Researcher: Let's start with the chemical problem. The target is the archaeal tRNA (Cmo5U34)-methyltransferase, or perhaps one domain of it. The site mixes arginines and histidines on helices with loops rich in proline and other nonpolar residues. How does a small helical binder satisfy the charge and still cover the greasy parts?

Modeller: It has to do both within one small footprint, so each position needs its own answer. Nothing here has been measured in a lab: the structures are computed, and each verdict rests on how a structure prediction model rates the interface.

Researcher: Then here is the target chain: MQRVRCRTVPFVPSPQDVVDRMLSLAELDEGEKVYDLGCGDGRILFTAARKYKATAVGVDIRTSLVHHVQSRARILRLDDRVAALNANMFSTPLQDADVITLYLTTDMLEKLKPKLLAELKPSARVVCHDFPIPGWRPIHWERFNGHTIYLYRRPDS

Researcher: And here is the 63-residue binder we start from: QPPFTPDEQPLRASARIIAREKAQDIRDLAALIREGRGQPNARGQLAFAIKNRKEFIREFLDQ

The two are predicted to dock like this:
């Protein structure tokens, strides 16, 4: 009934220039792994794989989006580096993530905080589009082309 | 931009569903704005969502 309250995917995907800036700010390196929680049409995943030679895992509850990303990855011959999971982001293990990208409502970010604290390795970076993680202090934030980007490392537990 | 090949038929099938889902997301966002429950940038989000859906259709359905 309440798509907005329980949905992990924002109403709007991140524009490509914001995606590029988010991955640049995270200092994503070749061979690192990105998780995009609520991956939508996968533009973060394909940018990470193509531009940065990273591996990327997208998570989305919408079967249509996951199938679309999987098909596109095969056609682009990126299926060895781009994966899409039809899964709940709260049950997806994050221990091997180097970068987490998020474009989620404040309520969803609040609910995700305990999982990030429990599962992220110390070197992981979290990058948020428009919505900050409540109570976390970003190590960097900036306005960019009408959007706000927040960069975090795991806070001291 | 070359036309779709037969290998891209699964992309068209998923794209039709996604275009309908994007239309519903746009309606939901507009409803939140009318109810005063949108985020401060919600009108810009709505404009982009509409543009994004048109571009998605052009890329995956109209080619």
């Amino acid at each position: 009934m309440q798509r907005v309250r329980c949905r992990t995917v924002p109403f709007v995907p991140s524009p490509q220039d914001v995606v590029d800036r988010m991955l640049s700010l995270a200092e994503l390196d070749e061979g690192e792994k990105v998780y995009d929680l609520g991956c939508g049409d996968g533009r973060i995943l394909f940018t990470a794989a193509r531009k940065y030679k990273a591996t990327a895992v997208g998570v989305d509850i919408r079967t249509s989006l996951v199938h679309h990303v999987q098909s596109r990855a095969r056609i682009l011959r990126l299926d060895d580096r781009v994966a899409a999971l039809n899964a709940n982001m709260f049950s997806t293990p994050l221990q091997d993530a180097d970068v987490i990208t998020l474009y989620l409502t404040t309520d969803m970010l609040e609910k995700l905080k305990p999982k990030l604290l429990a599962e992220l390795k110390p070197s992981a970076r979290v990058v948020c589009h428009d919505f900050p993680i409540p109570g976390w202090r970003p190590i960097h934030w900036e306005r960019f082309n009408g959007h706000t980007i927040y960069l975090y490392r795991r806070p001291d537990s | 931009q070359p036309p779709f090949t037969p290998d891209e038929q699964p992309l068209r099938a998923s794209a039709r569903i996604i275009a309908r889902e994007k239309a519903q997301d746009i309606r939901d966002l507009a409803a939140l704005i009318r109810e005063g429950r949108g985020q401060p940038n919600a009108r810009g989000q709505l404009a982009f969502a509409i543009k994004n859906r048109k571009e998605f259709i052009r890329e995956f359905l109209d080619q």

Modeller: In the starting model, two binder helices do most of the work. On helix 1, Leu11, Ile17 and Ile18 lie against the target's helical surface around Ser64, His68 and Arg72, while Asp25 pairs with the target's Arg62. On helix 2, Phe48 and Asn52 meet the target's proline loop, Phe56 and Phe60 reach His68, and Glu59 pairs with Arg72.

Researcher: Take A15Y first. Ala15 is on helix 1 and only grazes the target's His68. Does the swap sacrifice binding strength?

Modeller: Yes, the predicted loss is large, so the starting design remains the best design so far. The model finds no placement for Tyr15 that it trusts. A likely reason is size: a bulky ring replaces a single methyl group close to the target.

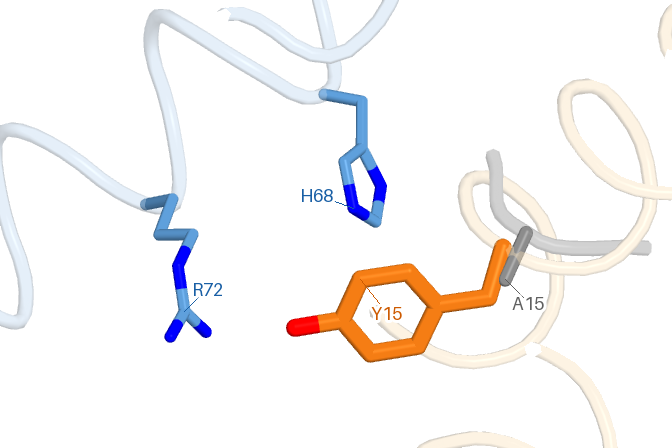
A15Y laid onto the earlier design's pose, with the old side chain in gray, the new one in orange and the target's His68 and Arg72 in blue. Each close-up shows one of several predicted models, with close polar atoms joined by dashes; only those that persist from model to model count as bonds in the text.

Researcher: Next is P10A, near the start of helix 1. Pro10 makes only a slight contact with the target's Ser71. Keep, cut, or indifferent?

Modeller: Keep; predicted binding improves by a wide margin, and P10A is now part of the best design so far. Ala10 touches Ser71 as lightly as Pro10 did, so the gain hardly comes from that contact. Elsewhere, the binder's Asp7 now rests against the target's Arg74. Alanine suits a helix better than proline does, which may let this end of the binder settle more favorably.

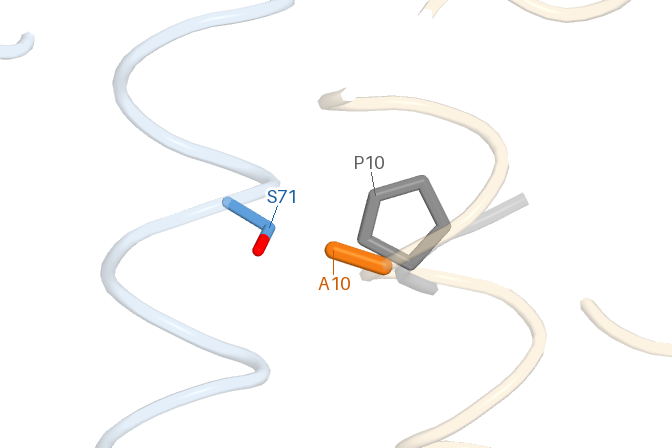
P10A beside the target's Ser71.

Researcher: Now I18V. Ile18 sits mid-helix 1 and lies against the target's Ser64, Leu65 and His68. Would this variant hurt the binder's grip?

Modeller: Yes, it is expected to weaken binding, so Ile18 stays. Val18 still meets the same three residues, but it is one carbon smaller and probably fills the space less well. Other contacts shift too: the binder's Lys22 gains a salt bridge with the target's Asp41, while Asp7 loses its contact with Arg74.

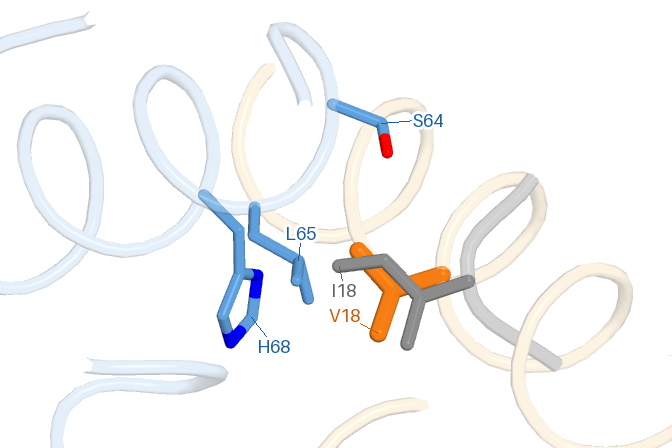
I18V with the target's Ser64, Leu65 and His68.

Researcher: On helix 2, Phe60 covers the target's His68 and Arg72. Would F60H be considered an affinity-maturing change?

Modeller: No, it is predicted to erode affinity severely, and the best design so far keeps Phe60. No reliable position emerges for His60. Histidine is smaller and more polar than phenylalanine, so it is probably a poorer cover for this patch.

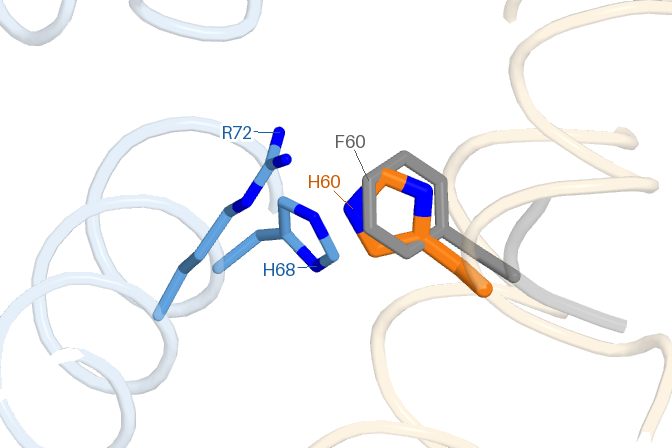
F60H with the target's His68 and Arg72.

Researcher: What about D25E? Asp25 is on helix 1 and forms a salt bridge with the target's Arg62. The swap keeps the negative charge but adds one carbon of length. Verdict?

Modeller: Detrimental, and strongly so by the model's estimate; Asp25 stays. Glu25 has no dependable modelled pose. Since the charge is unchanged, the extra length is the likelier problem, which suggests that this spot is sensitive to fit as well as to sign.

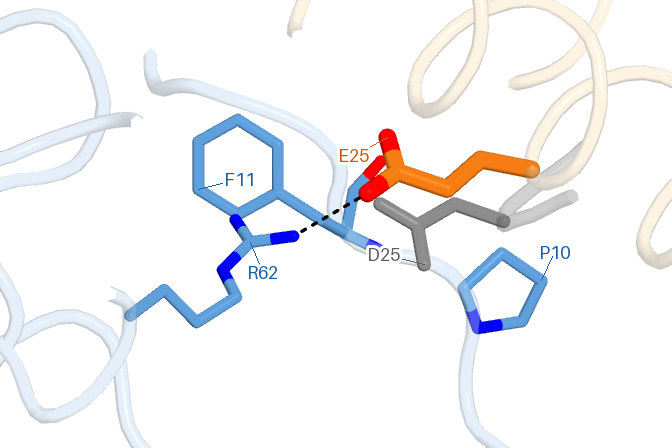
D25E with the target's Pro10, Phe11 and Arg62.

Researcher: Suppose someone swaps in F48V. Phe48, on helix 2, covers the target's Val12, Pro13 and Pro15. Is that an upgrade for binding?

Modeller: No, it is a steep predicted downgrade, and Phe48 remains. Val48 still reaches Val12 and Pro15 but no longer Pro13. Valine is nonpolar too, so the shortfall is probably one of size: it cannot cover as much of the loop as an aromatic ring.

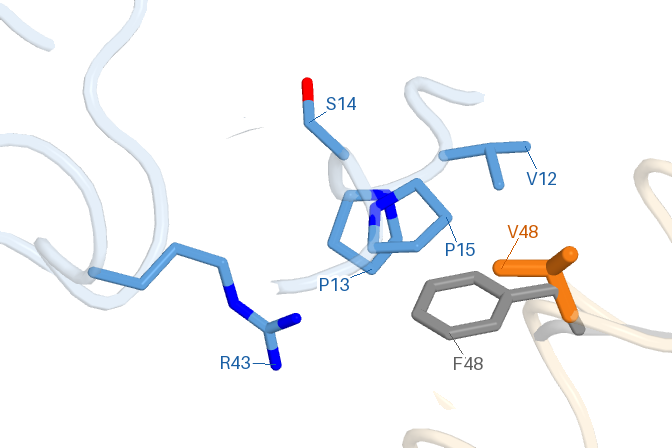
F48V with the target's Val12, Pro13, Ser14, Pro15 and Arg43.

Researcher: Consider D7N at the beginning of helix 1. Asp7 lies against the target's Arg74 and Ile75, and it also forms a salt bridge with Arg74. Does the swap sacrifice binding strength?

Modeller: Yes, some predicted strength is sacrificed, so the best design so far holds on to Asp7. Asn7 keeps its contact with both residues but has no charge to pair with Arg74. The missing salt bridge is the natural explanation.

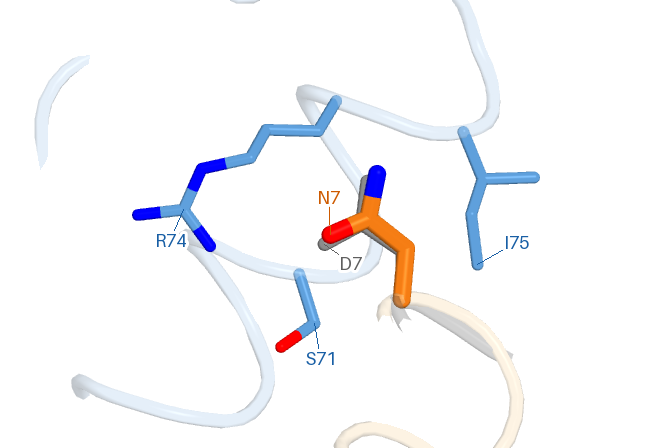
D7N with the target's Ser71, Arg74 and Ile75.

Researcher: Give me a call on N52D. Asn52 is on helix 2, resting against the target's Pro13. Keep, cut, or indifferent?

Modeller: Keep; binding is predicted to improve, and the best design so far now carries N52D alongside P10A. Asp52 stays against Pro13 and adds a salt bridge with the target's Arg43. That new charge pairing probably outweighs a less welcome change, with the binder's Lys22 now near the like-charged Arg43.

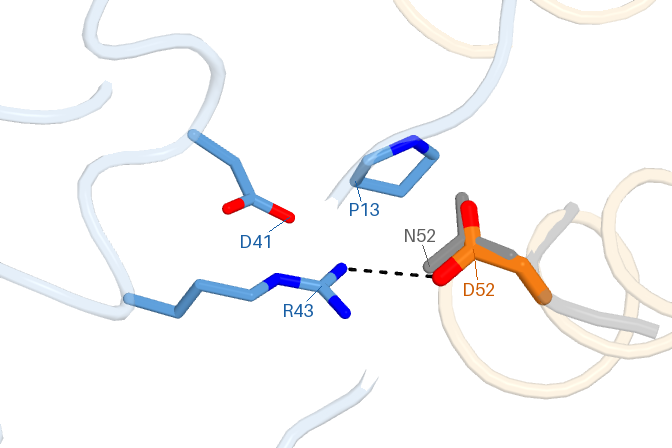
N52D with the target's Pro13, Asp41 and Arg43.

Researcher: Then L11I. Leu11 is on helix 1 and touches the target's His68, Ser71, Arg72 and Ile75. The swap only moves a branch of the side chain. Would it hurt the grip?

Modeller: Yes, it is expected to weaken binding badly, and Leu11 stays. Ile11 keeps Ser71, Arg72 and Ile75 but loses His68. The binder's Asp7 also comes away from Arg74, while Asp28 picks up the target's Phe11. Leucine and isoleucine are equally greasy, so shape is the probable culprit.

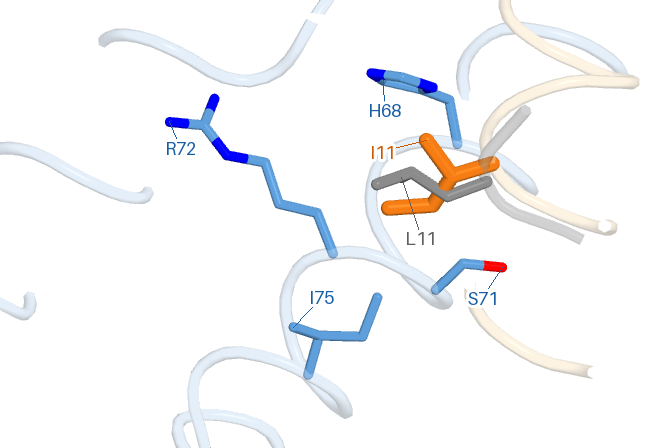
L11I with the target's His68, Ser71, Arg72 and Ile75.

Researcher: Back to Asp25 and its salt bridge with the target's Arg62, this time with D25K. Is it affinity-maturing?

Modeller: No, it is predicted to erode affinity heavily, so Asp25 is retained. The model cannot place Lys25 with any assurance. Here the charge itself is reversed, and a positive side chain facing Arg62 would be expected to repel it.

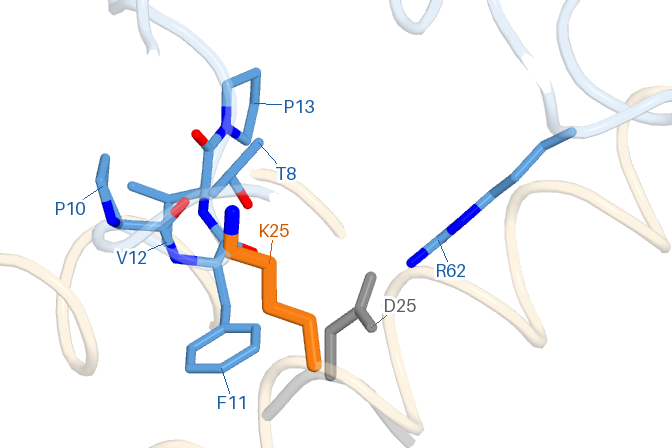
D25K laid onto the earlier design's pose, with the target's Thr8, Pro10, Phe11, Val12, Pro13 and Arg62.

Researcher: Ala49 is on helix 2 and has no lasting contact with the target, though the greasy loop is nearby. Verdict on A49L?

Modeller: Detrimental, to a moderate degree in the predictions; Ala49 stays. Leu49 does gain a contact with the target's Val12, so the contacts alone don't explain the loss. Perhaps the larger side chain costs more in crowding than it earns.

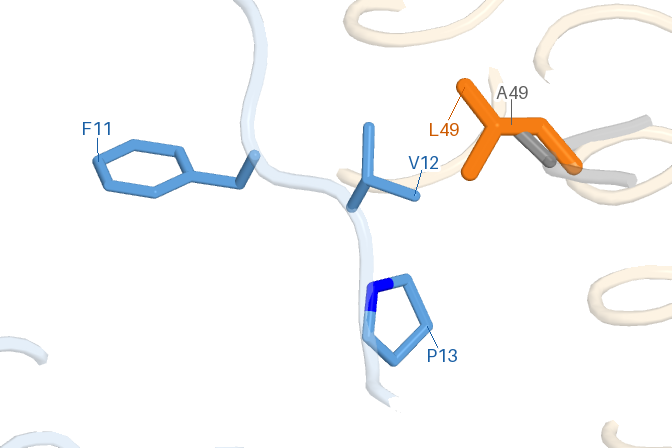
A49L with the target's Phe11, Val12 and Pro13.

Researcher: Suppose someone swaps in E55Q, further along helix 2. Glu55 has no stable contact with the target. Would that be an upgrade?

Modeller: No, more of a wash: predicted binding barely moves, and the best design so far is unchanged. Gln55 finds no stable partner either, so removing this charge seems to matter little to the interface.

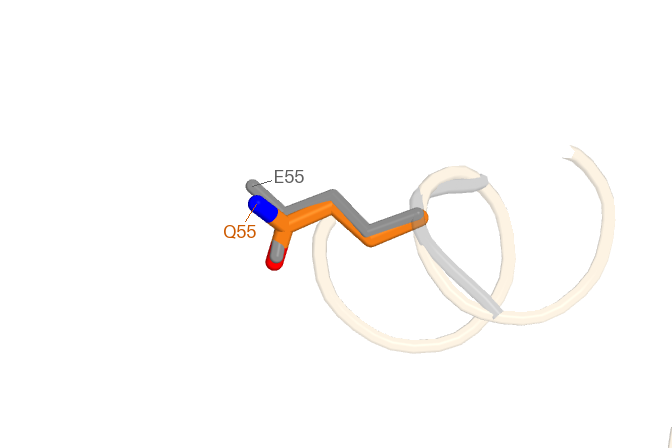
E55Q, with no target residue close enough to be drawn.

Researcher: Next door is Lys54, also on helix 2 and also without a settled target contact. Does K54P sacrifice binding strength?

Modeller: Yes, the model expects weaker binding, and Lys54 stays. Pro54 itself only brushes the target's Asp41 and Arg43, but contacts change well away from it. Ile17 leaves Ser64 and Phe48 leaves Val12, while the loop residues Gln39 and Asn41 gain contacts with Thr105, Tyr103 and Asp130. Proline fits poorly inside a helix, so a disturbed helix 2 is a plausible cause.

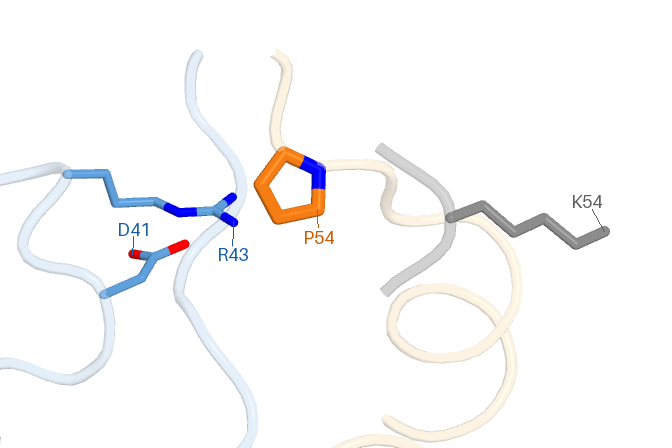
K54P, with the old binder laid onto the new pose and the target's Asp41 and Arg43 shown.

Researcher: Return to Ile18, which lies against the target's Ser64, Leu65 and His68. Give me a call on I18Q: keep, cut, or indifferent?

Modeller: Cut; predicted binding worsens sharply, and Ile18 remains. Gln18 never gets a convincing pose. A polar side chain in place of a greasy one probably gives up the nonpolar contact this position relies on.

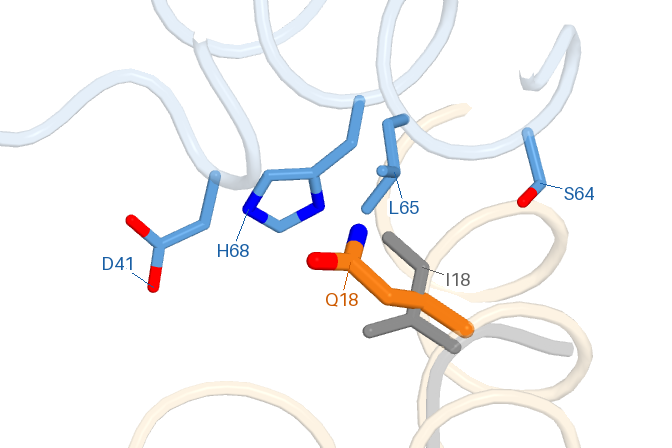
I18Q with the target's Asp41, Ser64, Leu65 and His68.

Researcher: Glu21, on helix 1, hydrogen-bonds to the target's Ser64. E21Q is nearly the same size but neutral. Would it hurt the grip?

Modeller: Yes, a heavy loss is predicted, so Glu21 stays. Gln21 keeps the hydrogen bond and even lies against the target's Arg62, so lost contacts are not the answer. The missing negative charge beside Arg62 may be. The binder's Arg37 also moves close to the target's like-charged Arg7, which may not help.

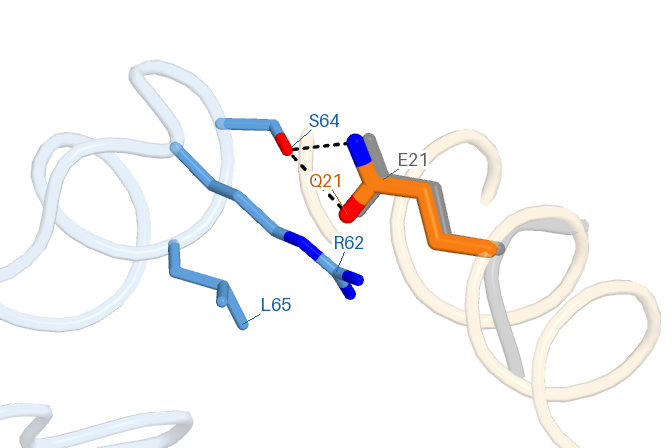
E21Q with the target's Arg62, Ser64 and Leu65.

Researcher: Arg37 sits in the loop between the helices, with no steady target contact in the best design so far. Would R37H be an affinity-maturing change?

Modeller: No, predicted affinity stays flat, and Arg37 is kept. His37 makes a hydrogen bond to the target's Arg7, and the binder's Leu32 now touches Arg7 as well. Neither addition seems to count for much, and the contacts don't show why.

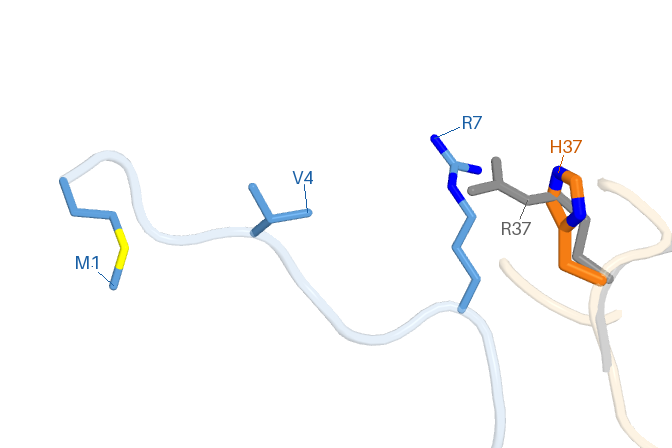
R37H with the target's Met1, Val4 and Arg7.

Researcher: One more look at Phe60, which covers the target's His68 and Arg72. Verdict on F60M?

Modeller: Neutral, as far as the model can tell, so the best design so far stands. Met60 covers the same two residues, probably because it too is large and nonpolar. Around it, Glu21 gains a salt bridge with Arg62 and Lys22 one with Asp41, while Leu11 loses His68 and Ile17 loses Ser64.

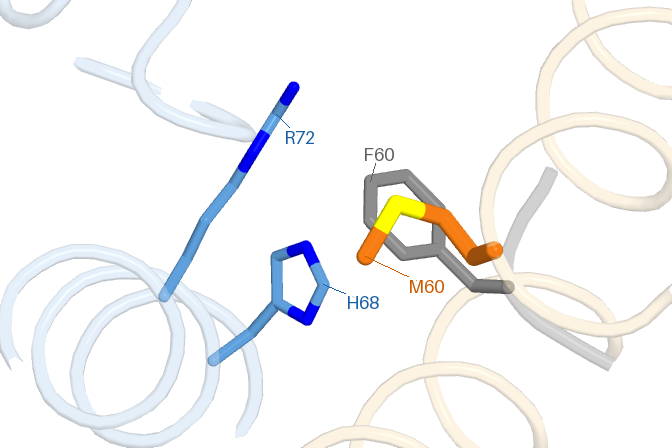
F60M with the target's His68 and Arg72.

Researcher: So which design comes out on top?

Modeller: The one carrying P10A + N52D, predicted to be far better than the starting design. Its sequence is: QPPFTPDEQALRASARIIAREKAQDIRDLAALIREGRGQPNARGQLAFAIKDRKEFIREFLDQ

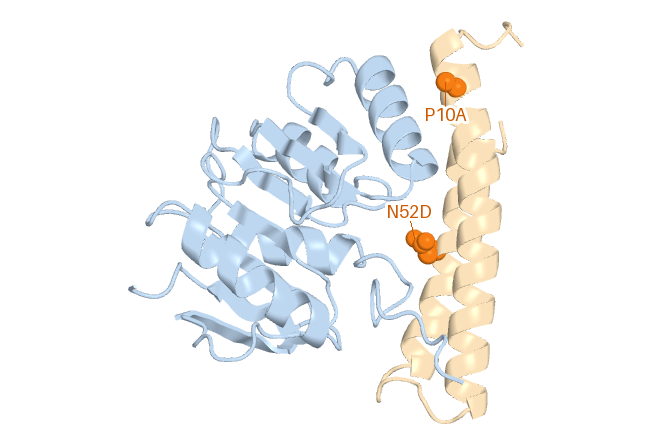
The whole final complex, with the target in pale blue, the binder in pale orange and the side chains that differ from the start as orange spheres.

Researcher: What, then, does this target want from a binder?

Modeller: The predictions favor well-fitted nonpolar side chains at the core: leucine at 11, isoleucine at 18 and phenylalanine at 48. Position 60 accepts phenylalanine or methionine, but not histidine. Around that core they favor negative charge facing the target's arginines: aspartate at 7 for Arg74, at 25 for Arg62 and at 52 for Arg43, with glutamate at 21. Position 25 is the strictest of these, since both a longer acid and a lysine fail there.

Researcher: And what should a designer avoid?

Modeller: Bulk at 15 and 49, where alanine is favored over the larger residue tried, and proline at 10 and 54. The single swaps tried at 37 and 55 change little, so those positions look more forgiving. Glu59, Ser14, Gln45 and Phe56 also make modelled contacts, but no swap tests them. Whether any of these designs really binds is still unknown.